# Shaping a nanobody against a Chitinophaga cupin

The binder covers a surface of β-strands and adjoining loops on its target, a cupin domain-containing protein from Chitinophaga. Hydrophobic side chains lie there among glutamates, glutamines and an arginine. All structures and binding outcomes described here are computed predictions, and none is an experimental measurement.

Target sequence: MKGTNVMQIAGNEKVKSCPILKTKRFDATLLIMQQGHQIPPHTSSANAMILILEGRIAFMLNEEVTILETGDVFSFGANEIHALQALETARFILIK

Starting nanobody: QVQLVESGGGLVQAGGSLRLSCAASGSILRVDSFGWYRQAPGKQREVVATSFRGGDVWYADSVKGRFTISRDNDKNTVDLQMNNLKPEDTADYYCRARVRDYSGRHTPYWGQGTQVTVSS

Backbone model:
Amino acid sequence: MKGTNVMQIAGNEKVKSCPILKTKRFDATLLIMQQGHQIPPHTSSANAMILILEGRIAFMLNEEVTILETGDVFSFGANEIHALQALETARFILIK
Amino acid sequence: QVQLVESGGGLVQAGGSLRLSCAASGSILRVDSFGWYRQAPGKQREVVATSFRGGDVWYADSVKGRFTISRDNDKNTVDLQMNNLKPEDTADYYCRARVRDYSGRHTPYWGQGTQVTVSS
């Protein structure tokens, strides 16, 4: 069984979504967001967790904005409104 | 005790500009973040912009490129420069500060609001 190095995946898109793993219990997706780009307010279909691998993200959850940095883990519920803005070009794993 | 006082609201024509100001006073060790929020009639209050200690800023997509938040840590003030205003920007605007006090508590405070009306 061979792992994937998500730091080696290239992304020049404003926001790139790259499926990494799909299992019966969860999916893992890499997101690459270029500095200054956003994911607008929305809800997730399931409870979710993110892990910041690189860069800095301003994360809005239920109208509260916090800064997430490399190494931060952050979770949110399926019906919670959230938005993201890359303060620096960022990579993070989304598990849901 | 901490008080936030907003100023600068008013009536402006579409395409115009306004600058809102908010001053925080009272027992303040530091302000960790300032935010501007707005509430239009019949809608929920929404965050417009947030200025973090250290210089990072966040903007709602609907105002990005038109609004600029700035803060003065010496005066404990935050301003919102609003350019190219549109009728949909009409709302009550509220200043919010997340304040660290001398006991080490982090407490959010709100101003009473200032009305902005943008006419077509």

Residues are numbered sequentially along each chain, not by an antibody scheme. Every edit is made to the binder, and each trial starts from the baseline, the best design so far.

## Trial 1: Phe52 to Leu

Phe52, in the second complementarity-determining region (CDR2), rests against target Val65, Thr66 and Ile67. According to the prediction, changing it to Leu makes the binder worse at holding the target, so Phe52 stays. The variant cannot be placed reliably. Leucine is also hydrophobic, but may cover this strand less fully than a flat ring.

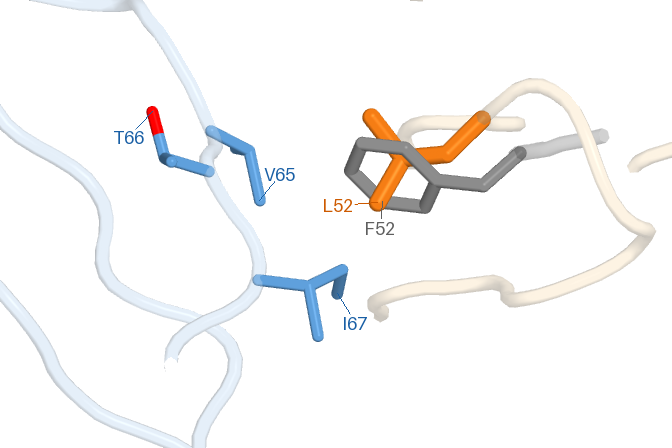
Phe52 to Leu, with the old side chain gray, the new one orange, and target Val65, Thr66 and Ile67 blue. The close-ups each come from a single predicted structure, whose polar contacts are dashed; only those that persist from model to model count as bonds in the text.

## Trial 2: Asp56 to Gln

Asp56 in CDR2 forms a salt bridge with target Arg56 and lies against target Leu87. With Gln introduced, predicted affinity falls, and the edit is dropped. No dependable binding geometry emerges. Glutamine can hydrogen-bond, but the missing negative charge probably weakens pairing with the arginine.

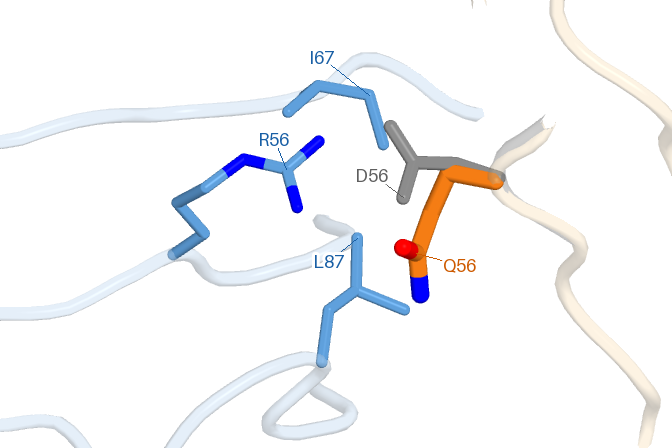
Asp56 to Gln, overlaid on the earlier pose, with target Arg56, Ile67 and Leu87.

## Trial 3: Arg96 to Thr

Arg96 in CDR3 makes a salt bridge with target Glu64. The computed effect of Thr on binding is unfavorable, and the baseline stands. The variant's contacts are uncertain, though a short, neutral side chain presumably lacks both the reach and the charge to engage the glutamate.

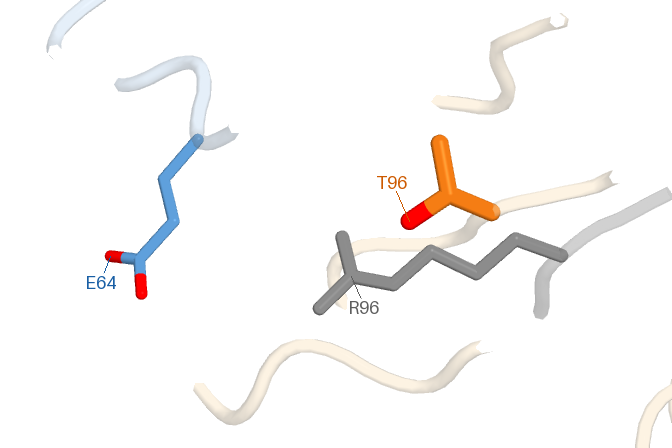
Arg96 to Thr, beside target Glu64.

## Trial 4: Phe52 to Asn and Val57 to Ser

Phe52 covers target Val65 through Ile67, while Val57, also in CDR2, only grazes target Leu87. The predicted outcome of making both polar is a loss of engagement, and neither edit is kept. The complex has no well-defined arrangement. Removal of the ring is a plausible cause, as in trial 1, but the two effects cannot be separated.

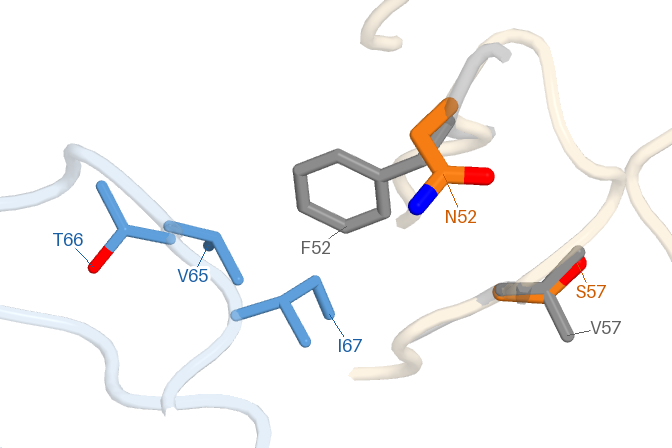
Phe52 to Asn and Val57 to Ser, overlaid on the earlier pose, with target Val65, Thr66 and Ile67.

## Trial 5: Thr50 to Trp and Tyr59 to Gln

In CDR2, Thr50 lightly contacts target Val65, and the backbone of Tyr59 hydrogen-bonds to target Gln38. The double variant is predicted to perform worse than the baseline and is set aside. Its position on the target is unresolved. Tryptophan may crowd the strand, although the edit at position 59 could also contribute.

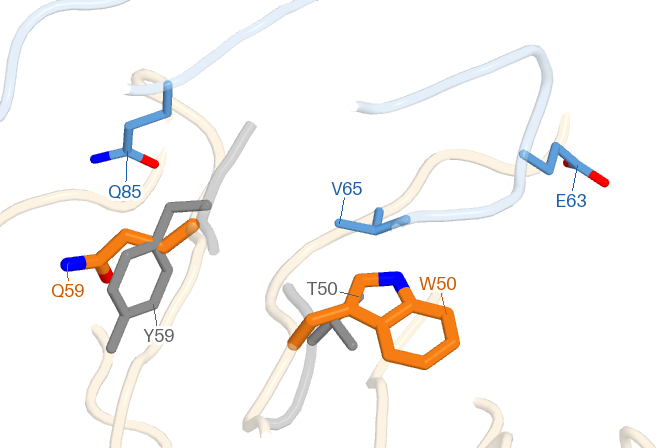
Thr50 to Trp and Tyr59 to Gln, with target Glu63, Val65 and Gln85.

## Trial 6: Tyr59 to Thr

Tyr59, with its backbone bond to target Gln38, now changes alone. According to the prediction, Thr makes the binder better at holding the target, and this variant becomes the baseline. Thr59 only brushes target Gln38 and Gln85, so the contacts do not explain the gain.

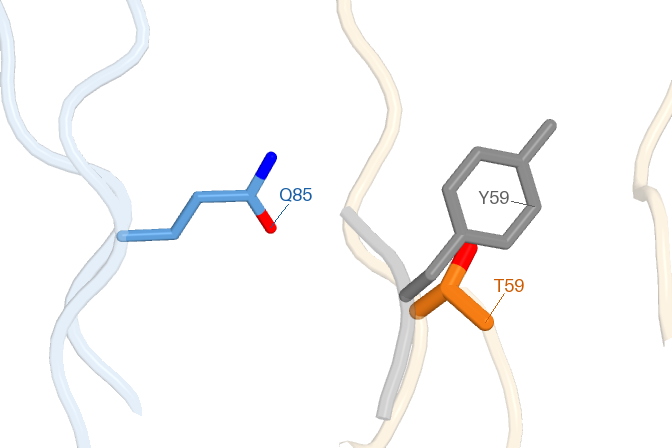
Tyr59 to Thr, beside target Gln85.

## Trial 7: Trp58 to Tyr

Trp58 in CDR2 lies on a largely hydrophobic patch formed by target Ala58, Met60, Val65 and Gln85. With Tyr introduced, modelled affinity falls, leaving the baseline unchanged. The smaller ring meets the same residues, but bonds to target Glu63 shift: binder Arg45 gains a salt bridge, binder Arg96 bonds to the glutamate's backbone, and binder Val47 loses its backbone hydrogen bond. The loss may reflect this altered seating.

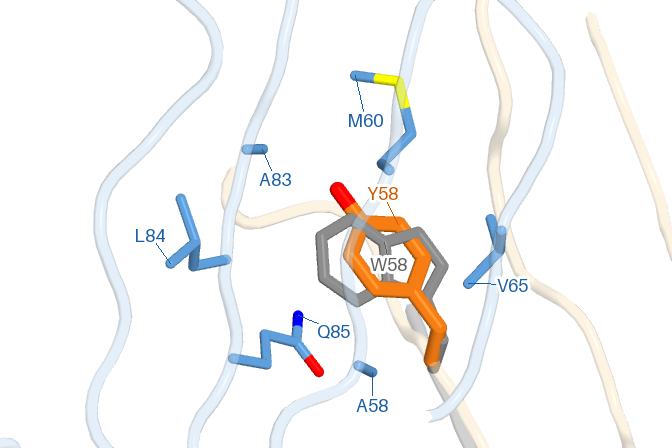
Trp58 to Tyr, with target Ala58, Met60, Val65, Ala83, Leu84 and Gln85.

## Trial 8: Phe52 to Tyr and Trp58 to Met

In this baseline, Phe52 contacts target Val65 and Ile67, and Trp58 covers the patch around target Met60. The computed effect of the paired edits is strongly unfavorable, and both are discarded. No reliable complex is obtained. Burying a hydroxyl at position 52 or replacing a rigid ring with a flexible chain at 58 could each disturb packing.

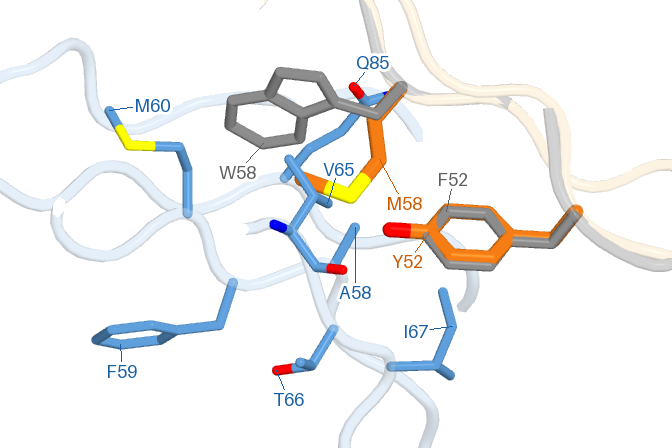
Phe52 to Tyr and Trp58 to Met, overlaid on the earlier pose, with target Ala58, Phe59, Met60, Val65, Thr66, Ile67 and Gln85.

## Trial 9: Val57 to His, Thr59 to Ile and Arg96 to Phe

Val57 skims target Gln85 and Leu87, Thr59 skims target Gln38 and Gln85, and Arg96 pairs with target Glu64. The predicted outcome is a large loss of engagement, so the baseline holds. The new contacts cannot be assigned. Phenylalanine cannot form a salt bridge, which suggests the same cause as in trial 3, but the other edits may share responsibility.

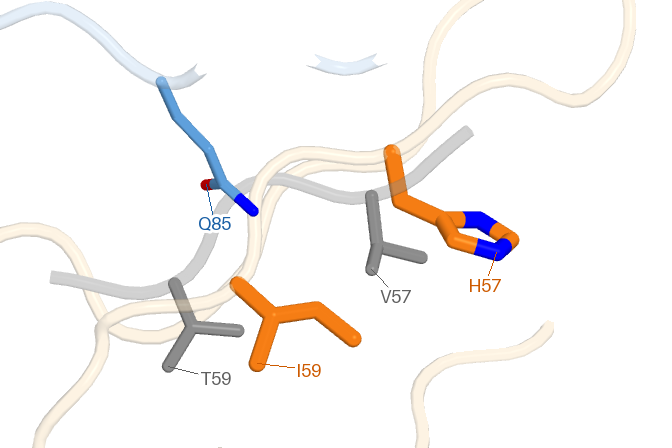
Val57 to His and Thr59 to Ile, beside target Gln85.

## Trial 10: Ser33 to Gln and Arg98 to Lys

Ser33 in CDR1 has no persistent target contact, whereas Arg98 in CDR3 forms a salt bridge with target Glu64 in this baseline. The variant is predicted to perform better than the baseline, and both edits are carried forward. Lys98 preserves the bridge, and Gln33 hydrogen-bonds to the backbone of target Val65. Glutamine's longer reach may help, although neither edit is tested alone.

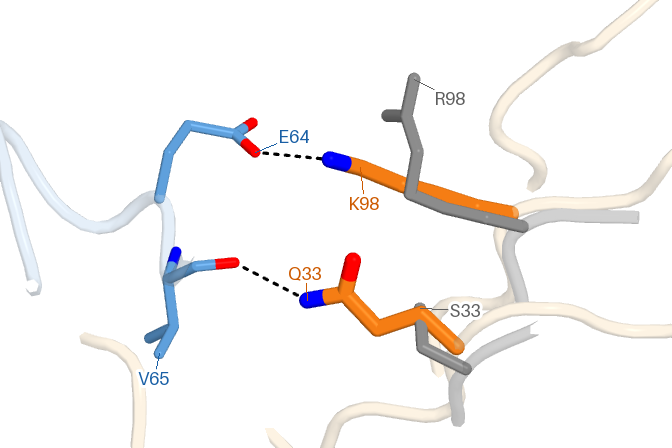
Ser33 to Gln and Arg98 to Lys, with target Glu64 and Val65.

## Trial 11: Asp56 to Leu

Asp56 pairs with target Arg56 and now lies against both target Ile67 and Leu87. According to the prediction, Leu makes the binder far worse at holding the target, and Asp56 is retained. The variant has no clear binding mode. Leucine might suit the hydrophobic neighbors, but apparently cannot make up for the lost charge pair.

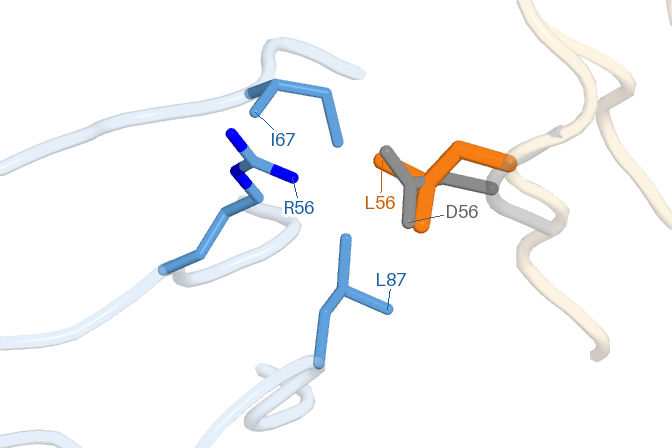
Asp56 to Leu, with target Arg56, Ile67 and Leu87.

## Trial 12: Val57 to Ile

Val57 makes only marginal contact with target Gln85 and Leu87. With Ile introduced, predicted affinity holds roughly steady, and the baseline keeps Val. Ile57 touches the same residues just as lightly, suggesting that its extra carbon finds little to pack against.

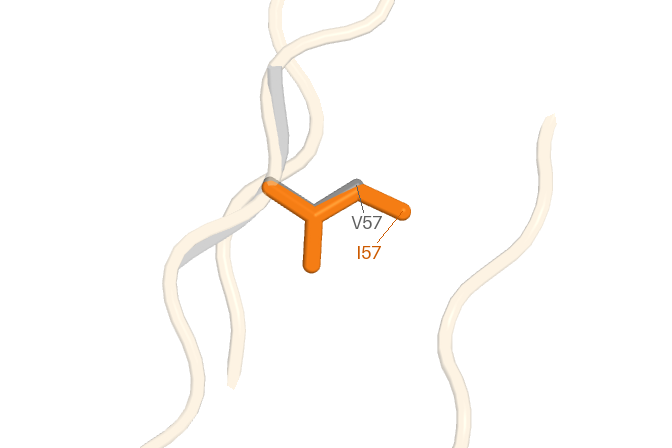
Val57 to Ile, with no target residue close enough to be drawn.

## Trial 13: Trp58 to Tyr

Trp58 still covers target Ala58, Met60, Val65 and Gln85, in a baseline that now carries Gln33 and Lys98. The computed effect of Tyr is favorable, and the edit joins the baseline. Tyr58 keeps those partners, while the backbone of binder Thr59 gains a hydrogen bond to target Gln85 and binder Asp56 loses contact with target Ile67.

The smaller ring may let the adjacent backbone approach the target. Since the same edit loses in trial 7, its value appears to depend on the residues at positions 33 and 98.

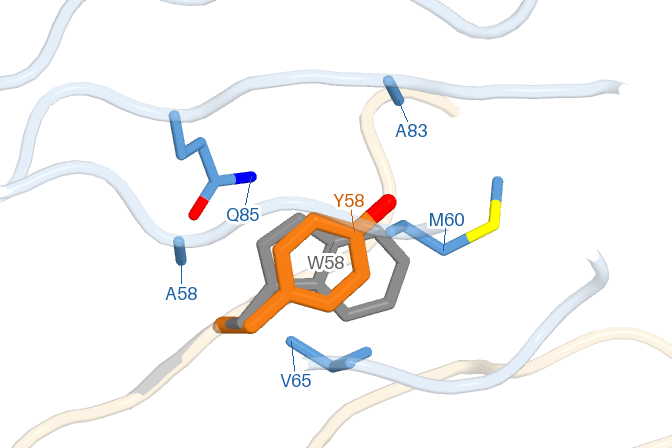
Trp58 to Tyr, with target Ala58, Met60, Val65, Ala83 and Gln85.

## Trial 14: Arg96 to Thr

Arg96 shares target Glu64 with binder Lys98. The predicted outcome of changing it to Thr is a large loss of engagement, and Arg96 remains. Thr96 makes no lasting contact with the target. The lysine's positive charge seems unable to stand in for the arginine's salt bridge.

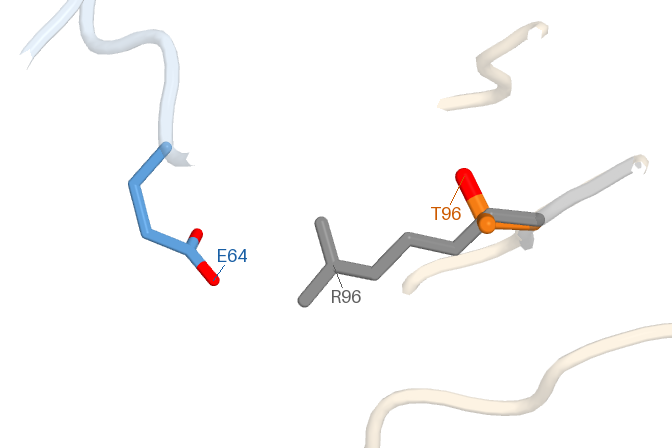
Arg96 to Thr, beside target Glu64.

## Trial 15: Asp56 to Trp

Asp56 bridges to target Arg56 and rests on target Leu87. The Trp variant is predicted to perform far worse than the baseline and is rejected. Its placement is uncertain. Bulk may add to the penalty, but the feature common to Gln, Leu and Trp here is the absence of negative charge.

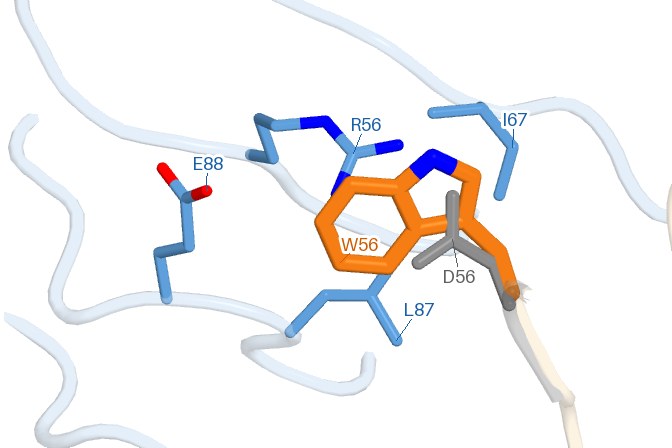
Asp56 to Trp, overlaid on the earlier pose, with target Arg56, Ile67, Leu87 and Glu88.

## Trial 16: Arg30 to Asn

Arg30 in CDR1 has no stable partner on the target. According to the prediction, Asn leaves the binder about as good at holding the target, and the edit is not adopted. Asn30 likewise lacks a partner, which probably accounts for the indifference. Binder Tyr37 loses its packing against target Glu63 without evident cost.

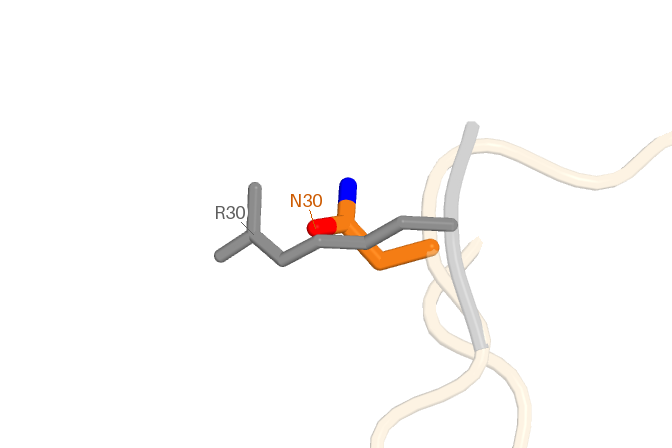
Arg30 to Asn, with no target residue near enough to show.

## Trial 17: Leu29 to Ser, Val31 to Ile and His106 to Glu

Leu29 and Val31 in CDR1 and His106 in CDR3 all lack consistent target contacts. With the three edits introduced, predicted affinity rises, and the variant becomes the baseline. The new residues also lack such contacts, but binder Phe52 regains packing against target Thr66, and binder Lys64 gains a hydrogen bond to target Gln38. An indirect effect on loop shape is possible, though no single edit can be credited.

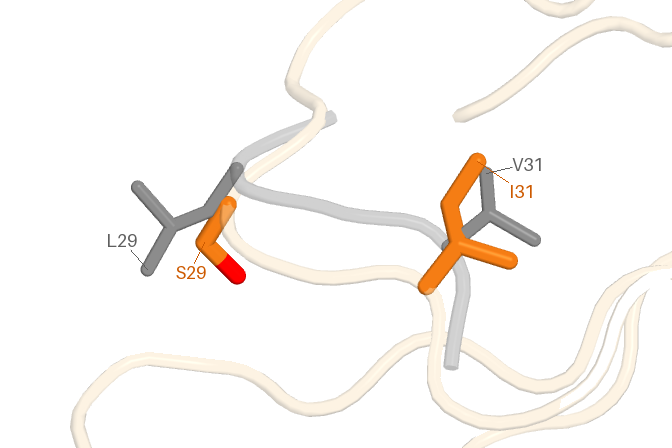
Leu29 to Ser and Val31 to Ile, with no target residue close enough to appear.

## The final design and what the target favors

The best design overall comes from trial 17: QVQLVESGGGLVQAGGSLRLSCAASGSISRIDQFGWYRQAPGKQREVVATSFRGGDVYTADSVKGRFTISRDNDKNTVDLQMNNLKPEDTADYYCRAKVRDYSGRETPYWGQGTQVTVSS

It carries Ser29, Ile31, Gln33, Tyr58, Thr59, Lys98 and Glu106. It is predicted to bind far better than the starting design, with moderate confidence in the modelled interface.

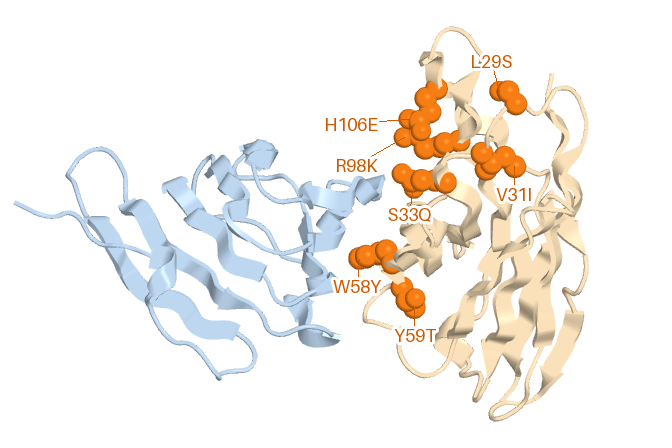
The final complex, with the target pale blue, the binder pale orange and side chains that differ from the start as orange spheres.

The predictions favor aromatic packing flanked by complementary charges. Binder Phe52 covers target Val65 through Ile67, and a ring at binder position 58 covers the patch around target Met60, with Tyr preferred to Trp once Gln33 and Lys98 are present. Acidic binder Asp56 meets target Arg56, while basic binder Arg96 and Lys98 meet target Glu64.

Hydrogen bonds complete the modelled interface. The binder's framework engages target Glu63 through Tyr37 and Val47, and target Gln38 through Asp61 and Lys64. Binder Gln33 reaches the backbone of target Val65, and Thr is favored over Tyr at binder position 59.

Ile57 and Asn30 are tolerated in the binder without clear benefit. The predictions argue against replacing its Phe52 and, most consistently, against removing the charge of its Asp56 or Arg96.